Designing a minibinder for an NfeD-like protein

The target is the NfeD-like C-terminal domain-containing protein from Candidatus Cloacimonadota.

Target sequence: MNFSLFVSMFVTIFVIIQQRKKKRMFIVLLRRKCMERLQVDISLLKNLMGREVRIYYLTIDSMSSSETGLIKSVNEDWVLLENKKGKDVLISNDKIIKINTK

Starting binder: DEEIQYYLLELVDAVGEEDIERGKRIVNIIKKIIDENPDKIDKEYIIYFDKIEFQLDLLIPKNQ

Computed backbone of the complex, before any changes:
Amino acid sequence: MNFSLFVSMFVTIFVIIQQRKKKRMFIVLLRRKCMERLQVDISLLKNLMGREVRIYYLTIDSMSSSETGLIKSVNEDWVLLENKKGKDVLISNDKIIKINTK
Amino acid sequence: DEEIQYYLLELVDAVGEEDIERGKRIVNIIKKIIDENPDKIDKEYIIYFDKIEFQLDLLIPKNQ
């Protein structure tokens, strides 16, 4: 491996790392701003009690997942969903992305 | 990236202020950016866009 190729690879890796850091900083800012300015309407969640819904939510790795099932309980902090397998899933209200109804 | 980041922050502000018309305009701008670069937009931006757009939709009156 010649020196020129090595330098090119190092610069490329460094740029990628810096761009990832910058993007992560933006996502942290965006999440904080959403938590401060946007609140899940508990009245909406209570109106959906007993209905089959699909709840999209944020996972720990900042990706999304979904659960489909029956809303059993709602409070200010979480929603309790019984999925199609009969298992209870607890979803924090601040992690909810969107809710689709049938 | 910097263009969609700007509009995502502006959209949060518009929805937080319950400014439905400004929010609708920003949603259309973001949708156009995504449509023009469908493979280049970070998935996490789209996830947060969906979240904020859902909250905006809750502000819009339903004739029910």
């Amino acid at each position: 491996m010649n020196f020129s190729l090595f330098v090119s690879m190092f610069v490329t890796i460094f740029v990628i790392i810096q761009q990832r850091k910058k993007k992560r900083m933006f996502i942290v800012l965006l999440r904080r701003k959403c938590m401060e300015r946007l609140q899940v309407d508990i009245s909406l969640l209570k109106n959906l009690m007993g209905r089959e819904v699909r709840i999209y939510y944020l996972t720990i790795d900042s990706m999304s997942s979904s659960e489909t099932g029956l809303i059993k309980s709602v409070n200010e902090d979480w929603v309790l969903l019984e999925n199609k397998k009969g298992k209870d899933v607890l979803i924090s209200n601040d992690k909810i992305i969107k809710i689709n109804t049938k | 990236d910097e263009e969609i980041q700007y509009y995502l922050l502006e959209l949060v502000d518009a929805v937080g202020e319950e400014d439905i018309e400004r929010g609708k305009r920003i949603v259309n701008i973001i949708k156009k950016i995504i449509d023009e670069n469908p493979d280049k937009i970070d998935k996490e931006y789209i996830i947060y866009f969906d979240k904020i757009e859902f909250q905006l939709d809750l502000l819009i009156p339903k004739n029910q």

All structures and binding outcomes here are computed predictions, not measurements.

Problem: How does the starting binder respond to E17D in helix 1, with E44Q and Q55H in helix 3?

Solution: Predicted affinity increases, and this design becomes the current lead. The shorter D17 keeps the salt bridge to target R37, which gains a hydrogen bond from the binder's G16 backbone. Q44 stays against target I27 but leaves S62, while the H55 ring touches target V40 as well as L38. No substitution can be credited alone.

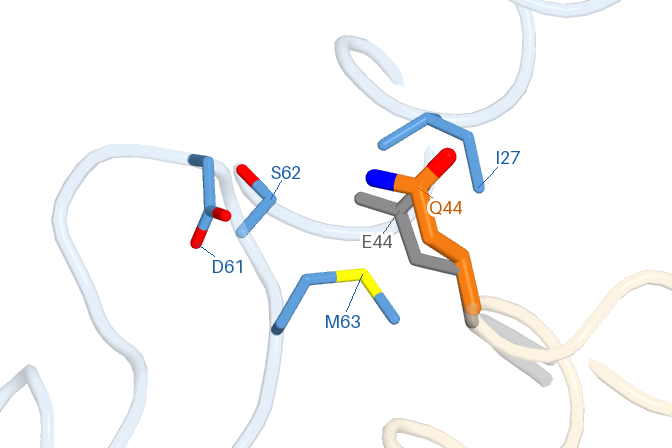
E44Q near target I27, D61, S62 and M63, with the old side chain gray, the new one orange and target residues blue. These views use one predicted model apiece and draw its polar contacts as dashes; the description keeps to bonds found in a majority of the models.

Problem: What happens when the current lead takes Q44E and K51Y, both in helix 3?

Solution: Predicted binding is greatly reduced. E44 gains a salt bridge to target K23, but Y51 rests on target C34, giving up lysine's hydrogen bond to the I96 backbone and its contact with I97. Binder K43 and I47 also leave target M63. A rigid ring may be a poor replacement for the flexible lysine.

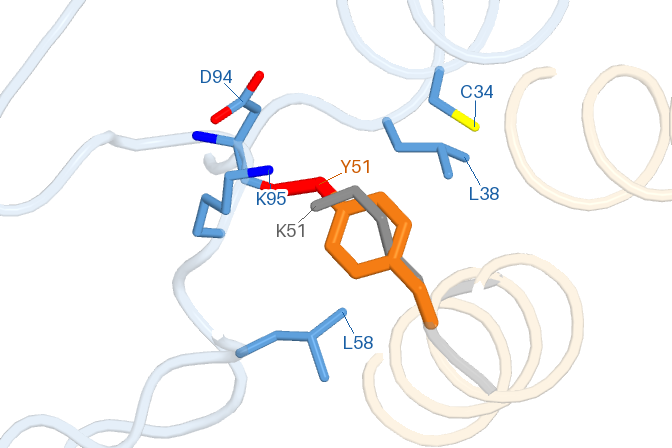
K51Y near target C34, L58 and D94, with the old binder overlaid on the new pose.

Problem: What do I52R and L58F do in helix 3?

Solution: They are predicted to weaken binding severely, and the binder cannot be placed reliably. In the current lead, I52 sits against target C34 and L38, and binder L58 against target L44. A charge or a bulkier ring could disturb these nonpolar contacts.

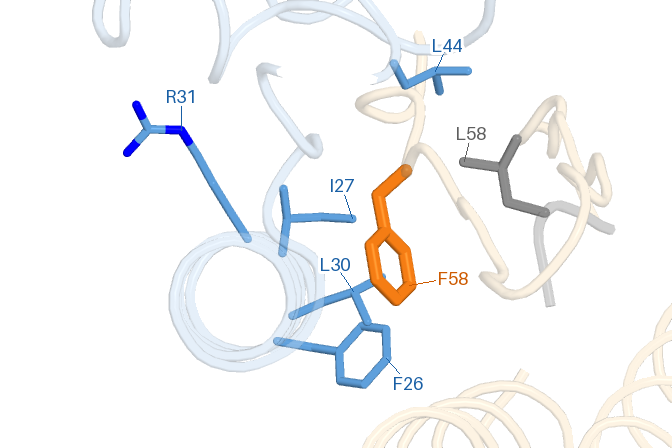
L58F on the earlier pose, with target L30, R31 and L44.

Problem: How does helix 3 tolerate Y48T, F54M and L58F together?

Solution: Predicted affinity decreases sharply, leaving the binding arrangement uncertain. Y48 ordinarily covers target L30, R31 and L58, while F54 lies on target K98 and I99. Removing both rings plausibly costs packing surface, although the replacement of binder L58, beside target L44, may also contribute.

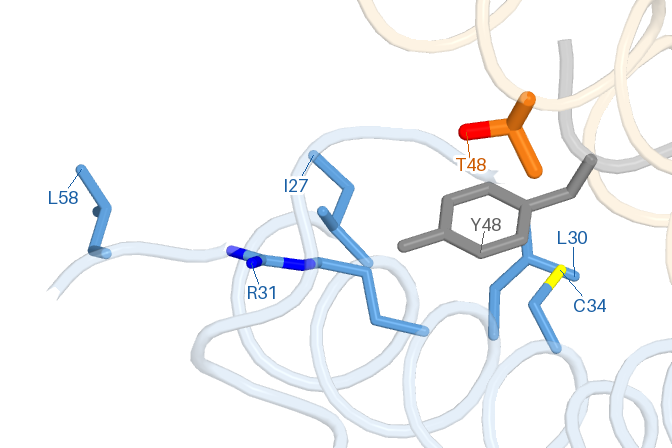
Y48T with target I27, L30, R31 and L58.

Problem: What follows from pairing Q44E with K51L in helix 3?

Solution: The pair is computed to be highly unfavorable. E44 still touches target I27, and L51 meets target C34 and I97, but a leucine side chain cannot hydrogen-bond to the I96 backbone. Binder D50 also loses its salt bridge to target K98. Lysine's polar tip may matter, though both designs replacing it so far also carry Q44E.

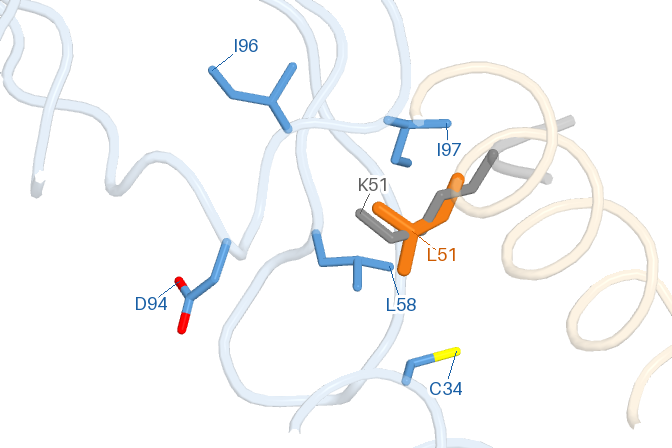
K51L with target C34, I96 and I97.

Problem: What is the effect of D42P in the loop before helix 3, with Y45L inside that helix?

Solution: Predicted binding is much reduced, with no dependable model of the complex. Proline cannot reproduce the salt bridge from D42 to target K23, and leucine offers less surface than Y45 presents to target F26 and I27. Either loss could be responsible.

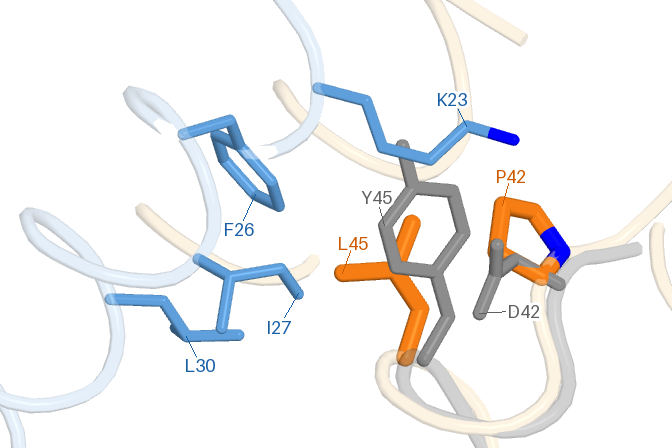
D42P and Y45L on the earlier pose, with target K23, F26 and I27.

Problem: How does the current lead fare with G16N, near the end of helix 1, and Q44R in helix 3?

Solution: Predicted affinity drops steeply. The G16 backbone hydrogen-bonds to target R37, whereas N16 only grazes R37 and L38. R44 still meets target I27, but binder V12 leaves target C34 and R37, and L9 leaves L30. Replacing the compact glycine may unsettle helix 1, though the added positive charge is also a suspect.

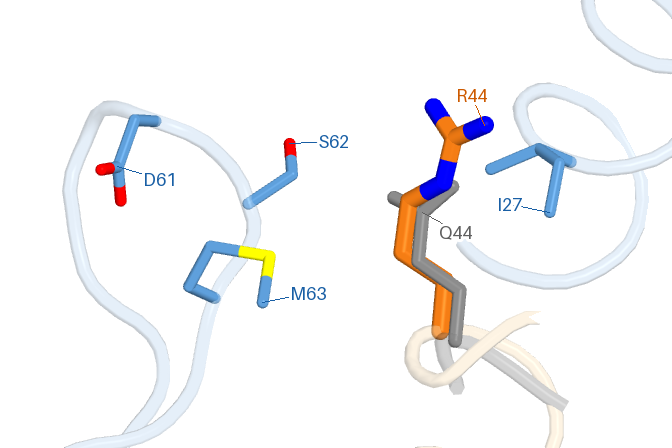
Q44R with target I27, D61, S62 and M63.

Problem: What comes of D13R in helix 1, with Y48F and H55I in helix 3?

Solution: The combination is predicted to weaken binding greatly, and its placement is unresolved. D13 normally pairs with target K33 and R37, so arginine probably turns attraction into repulsion. The effects of altering Y48, by target L30, R31 and L58, and H55, by target L38 and V40, cannot be separated from this.

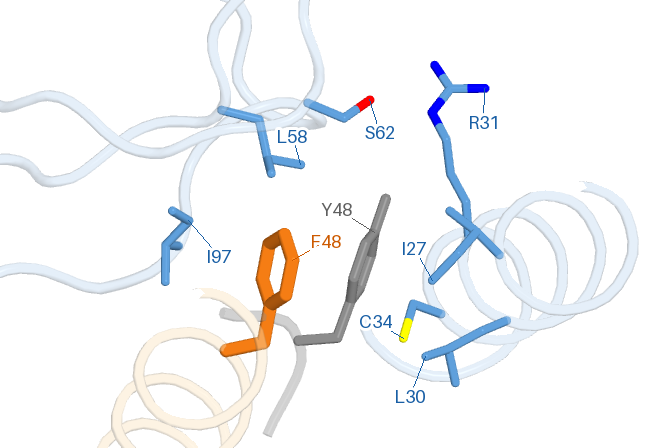
Y48F on the earlier pose, with target L30, R31 and L58.

Problem: How does binding respond to L8H in helix 1, plus K51L and I52V in helix 3?

Solution: Predicted affinity decreases heavily, and no trustworthy arrangement emerges. Polar histidine replaces a leucine that lies on target F26 and L30. Position 51 loses the amine that bonds to the target I96 backbone, and valine shortens the side chain facing target C34 and L38. Each could contribute.

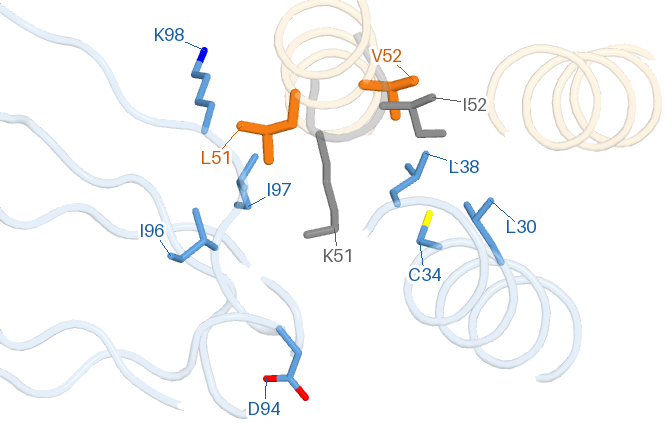
K51L and I52V on the earlier pose, with target C34, L38 and I96.

Problem: What happens with Y48F and D50E in helix 3?

Solution: Predicted binding is improved, making this the current lead. F48 keeps tyrosine's contacts with target L30, R31 and L58 and adds I27 and S62, so a ring without the hydroxyl may settle better here. E50 only brushes target I97 and K98, where D50 had a salt bridge to K98. Binder Q44 and K51 gain hydrogen bonds to the target backbone at D61 and D94, respectively. Y48F alone therefore seems unlikely to explain the earlier loss alongside D13R and H55I.

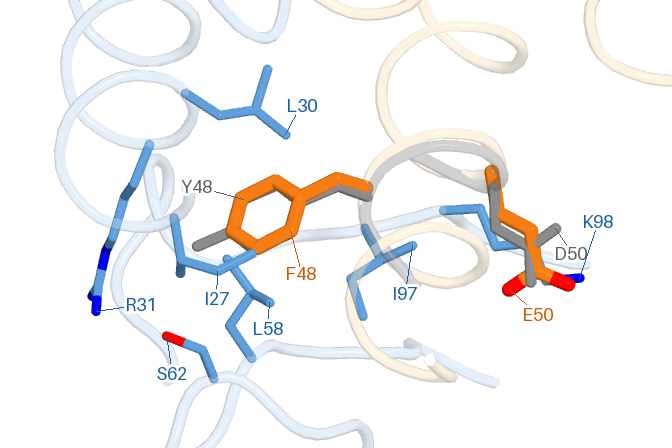
Y48F and D50E with target I27, L30, L58, S62 and K98.

Problem: What do Q5E in helix 1 and D39G in the loop before helix 3 do to the current lead?

Solution: Predicted affinity decreases. E5 rests on target F26 as glutamine did, and position 39 has no lasting target contact in either form. Binder D42 loses its packing against target K23, perhaps because glycine loosens the loop.

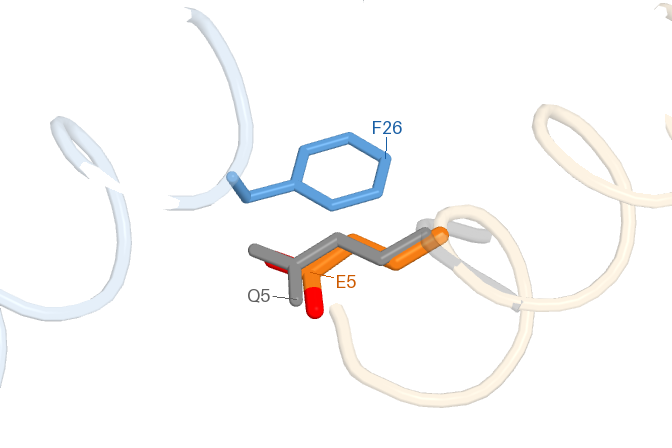
Q5E beside target F26.

Problem: What if Q5E is paired instead with P61L, near the end of helix 3?

Solution: This pair is predicted to strengthen binding, and the design becomes the current lead. E5 again lies on target F26, and neither proline nor leucine at 61 engages the target steadily. Binder K51 gains contact with target L58, while L9 leaves target L30. These contacts do not explain the gain, though removing proline may steady the helix. The opposite outcomes with Q5E suggest that its partners make the difference.

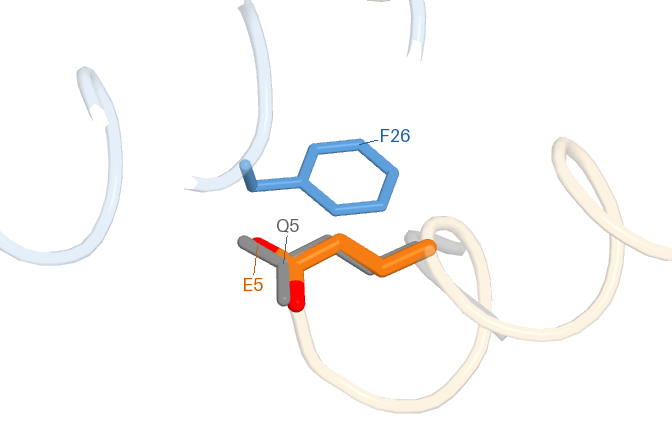
Q5E with target F26.

Problem: What is the result of E2S in helix 1 and R22K in helix 2?

Solution: Predicted binding is essentially unchanged, and the current lead stays. Serine gives up the salt bridge from E2 to target K22, suggesting that this pairing at the binder's tip adds little. Binder position 22 makes no steady target contact with either side chain.

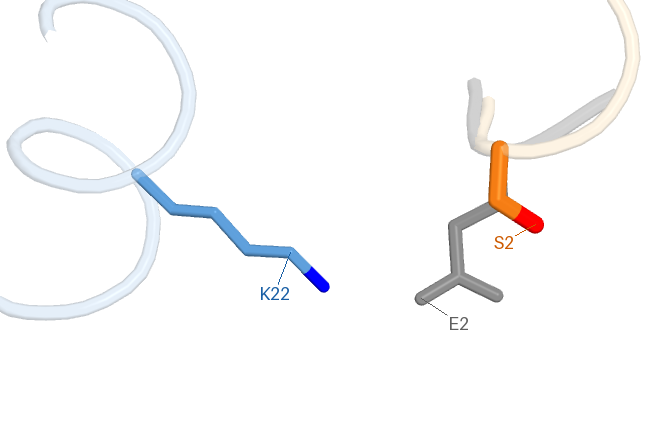
E2S beside target K22.

Problem: How do K32R and D35E in helix 2 affect binding?

Solution: Predicted affinity stays about level, so neither is kept. Both preserve charge, and neither position holds a contact with the target before or after.

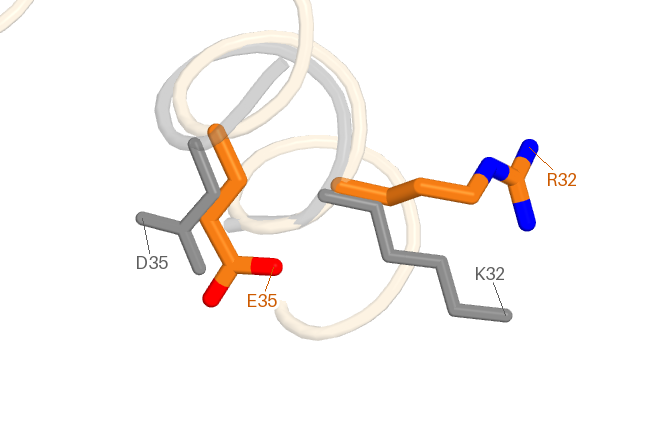
K32R and D35E, with no target residue close enough to draw.

Problem: What follows from V15I in helix 1 and F48P in helix 3?

Solution: The design is computed to be strongly unfavorable. I15 preserves valine's contact with target L38. P48, however, touches only target L30, abandoning I27, R31, L58 and S62, and binder Q44 loses its hold on target I27, D61 and M63. Proline is the likelier cause, since it removes the ring and tends to disrupt a helix.

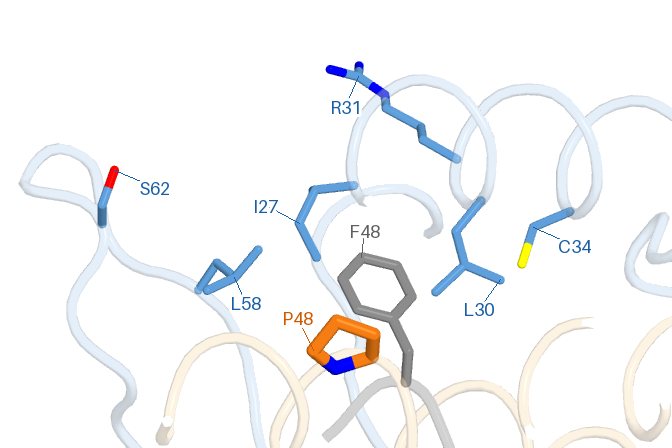
F48P with target I27, L30, R31, L58 and S62.

Problem: What do the aromatic exchanges Y45F and F54Y do in helix 3?

Solution: Predicted binding is roughly unchanged, and the current lead stands. F45 still lies against target K23, F26 and I27, and Y54 against target K98 and I99, suggesting that the rings matter more than the hydroxyls. A salt bridge that binder E50 makes to target K98 in the current lead disappears without evident cost.

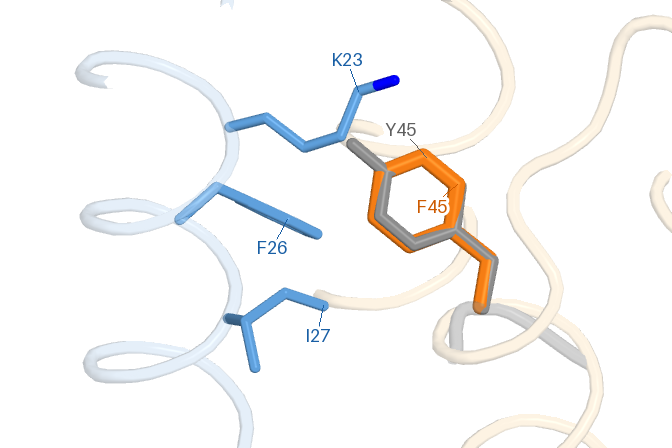
Y45F with target K23, F26 and I27.

Problem: How does the current lead handle E5R in helix 1 and F48I in helix 3?

Solution: Predicted affinity decreases markedly. R5 remains on target F26, but I48 reaches only target L30 and R31, losing I27, L58 and S62. Binder L8, L9 and V12 also shed contacts. Isoleucine seems unable to span the ring's site, and arginine may be unwelcome near this lysine-rich target helix.

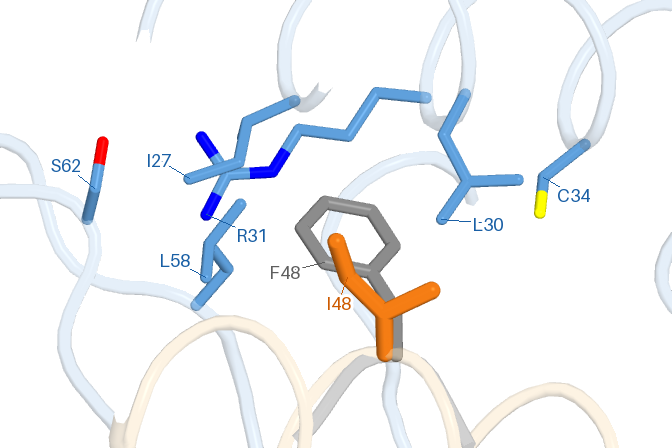
F48I with target I27, L30, R31, L58 and S62.

Problem: What happens with E2Q and V12S, both in helix 1?

Solution: They are predicted to weaken binding substantially. V12 nestles among target K33, C34, R37 and L38, whereas the small, polar serine merely skims K33. Binder V15 leaves target L38, and D17 loses its salt bridge to R37. Q2 drops the pairing with target K22, but that loss was tolerated with E2S, which points to V12S.

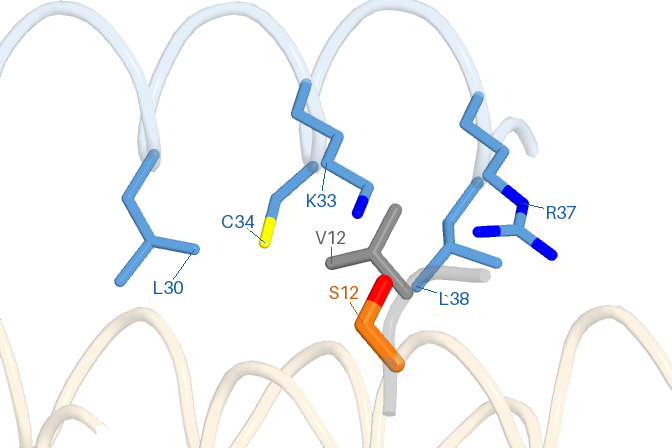
V12S with target K33, C34, R37 and L38.

The best design overall carries Q5E, E17D, E44Q, Y48F, D50E, Q55H and P61L. Its predicted binding is greatly improved over the start, and its interface is modelled with confidence.

Final binder: DEEIEYYLLELVDAVGDEDIERGKRIVNIIKKIIDENPDKIDKQYIIFFEKIEFHLDLLILKNQ

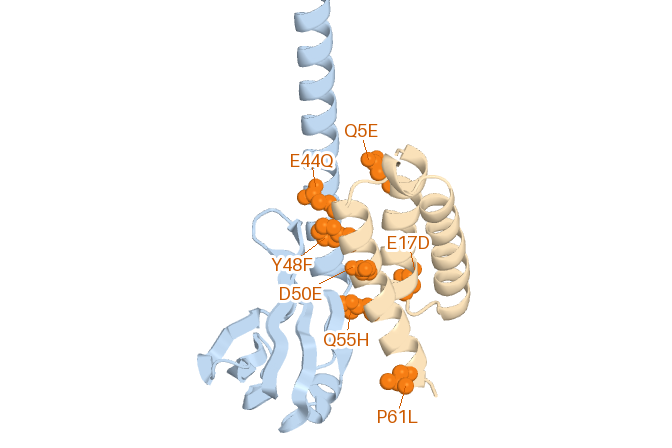
The final complex, with the target pale blue, the binder pale orange and the substituted side chains as orange spheres.

The predictions favor nonpolar packing from binder helices 1 and 3 along the target's F26 to L38 stretch, with L8, V12 and I52 retained. Position 48 does best with an aromatic ring, phenylalanine in the best design, reaching target I27, L30, R31 and L58. Positions 45 and 54 accept phenylalanine or tyrosine.

Around this core, the predictions favor acidic binder residues at 13 and 17, facing target K33 and R37, and at 42, facing target K23. They also favor Q44 and K51, which hydrogen-bond to the target backbone, along with G16 and leucine at binder position 58. The E2 salt bridge appears dispensable, and helix 2 tolerates conservative changes.

Avoid losing the ring at binder position 48, placing polar side chains at 8, 12 or 52, removing K51, or introducing arginine toward the target's basic helix. Because every design combines substitutions, these preferences for individual positions remain inferences.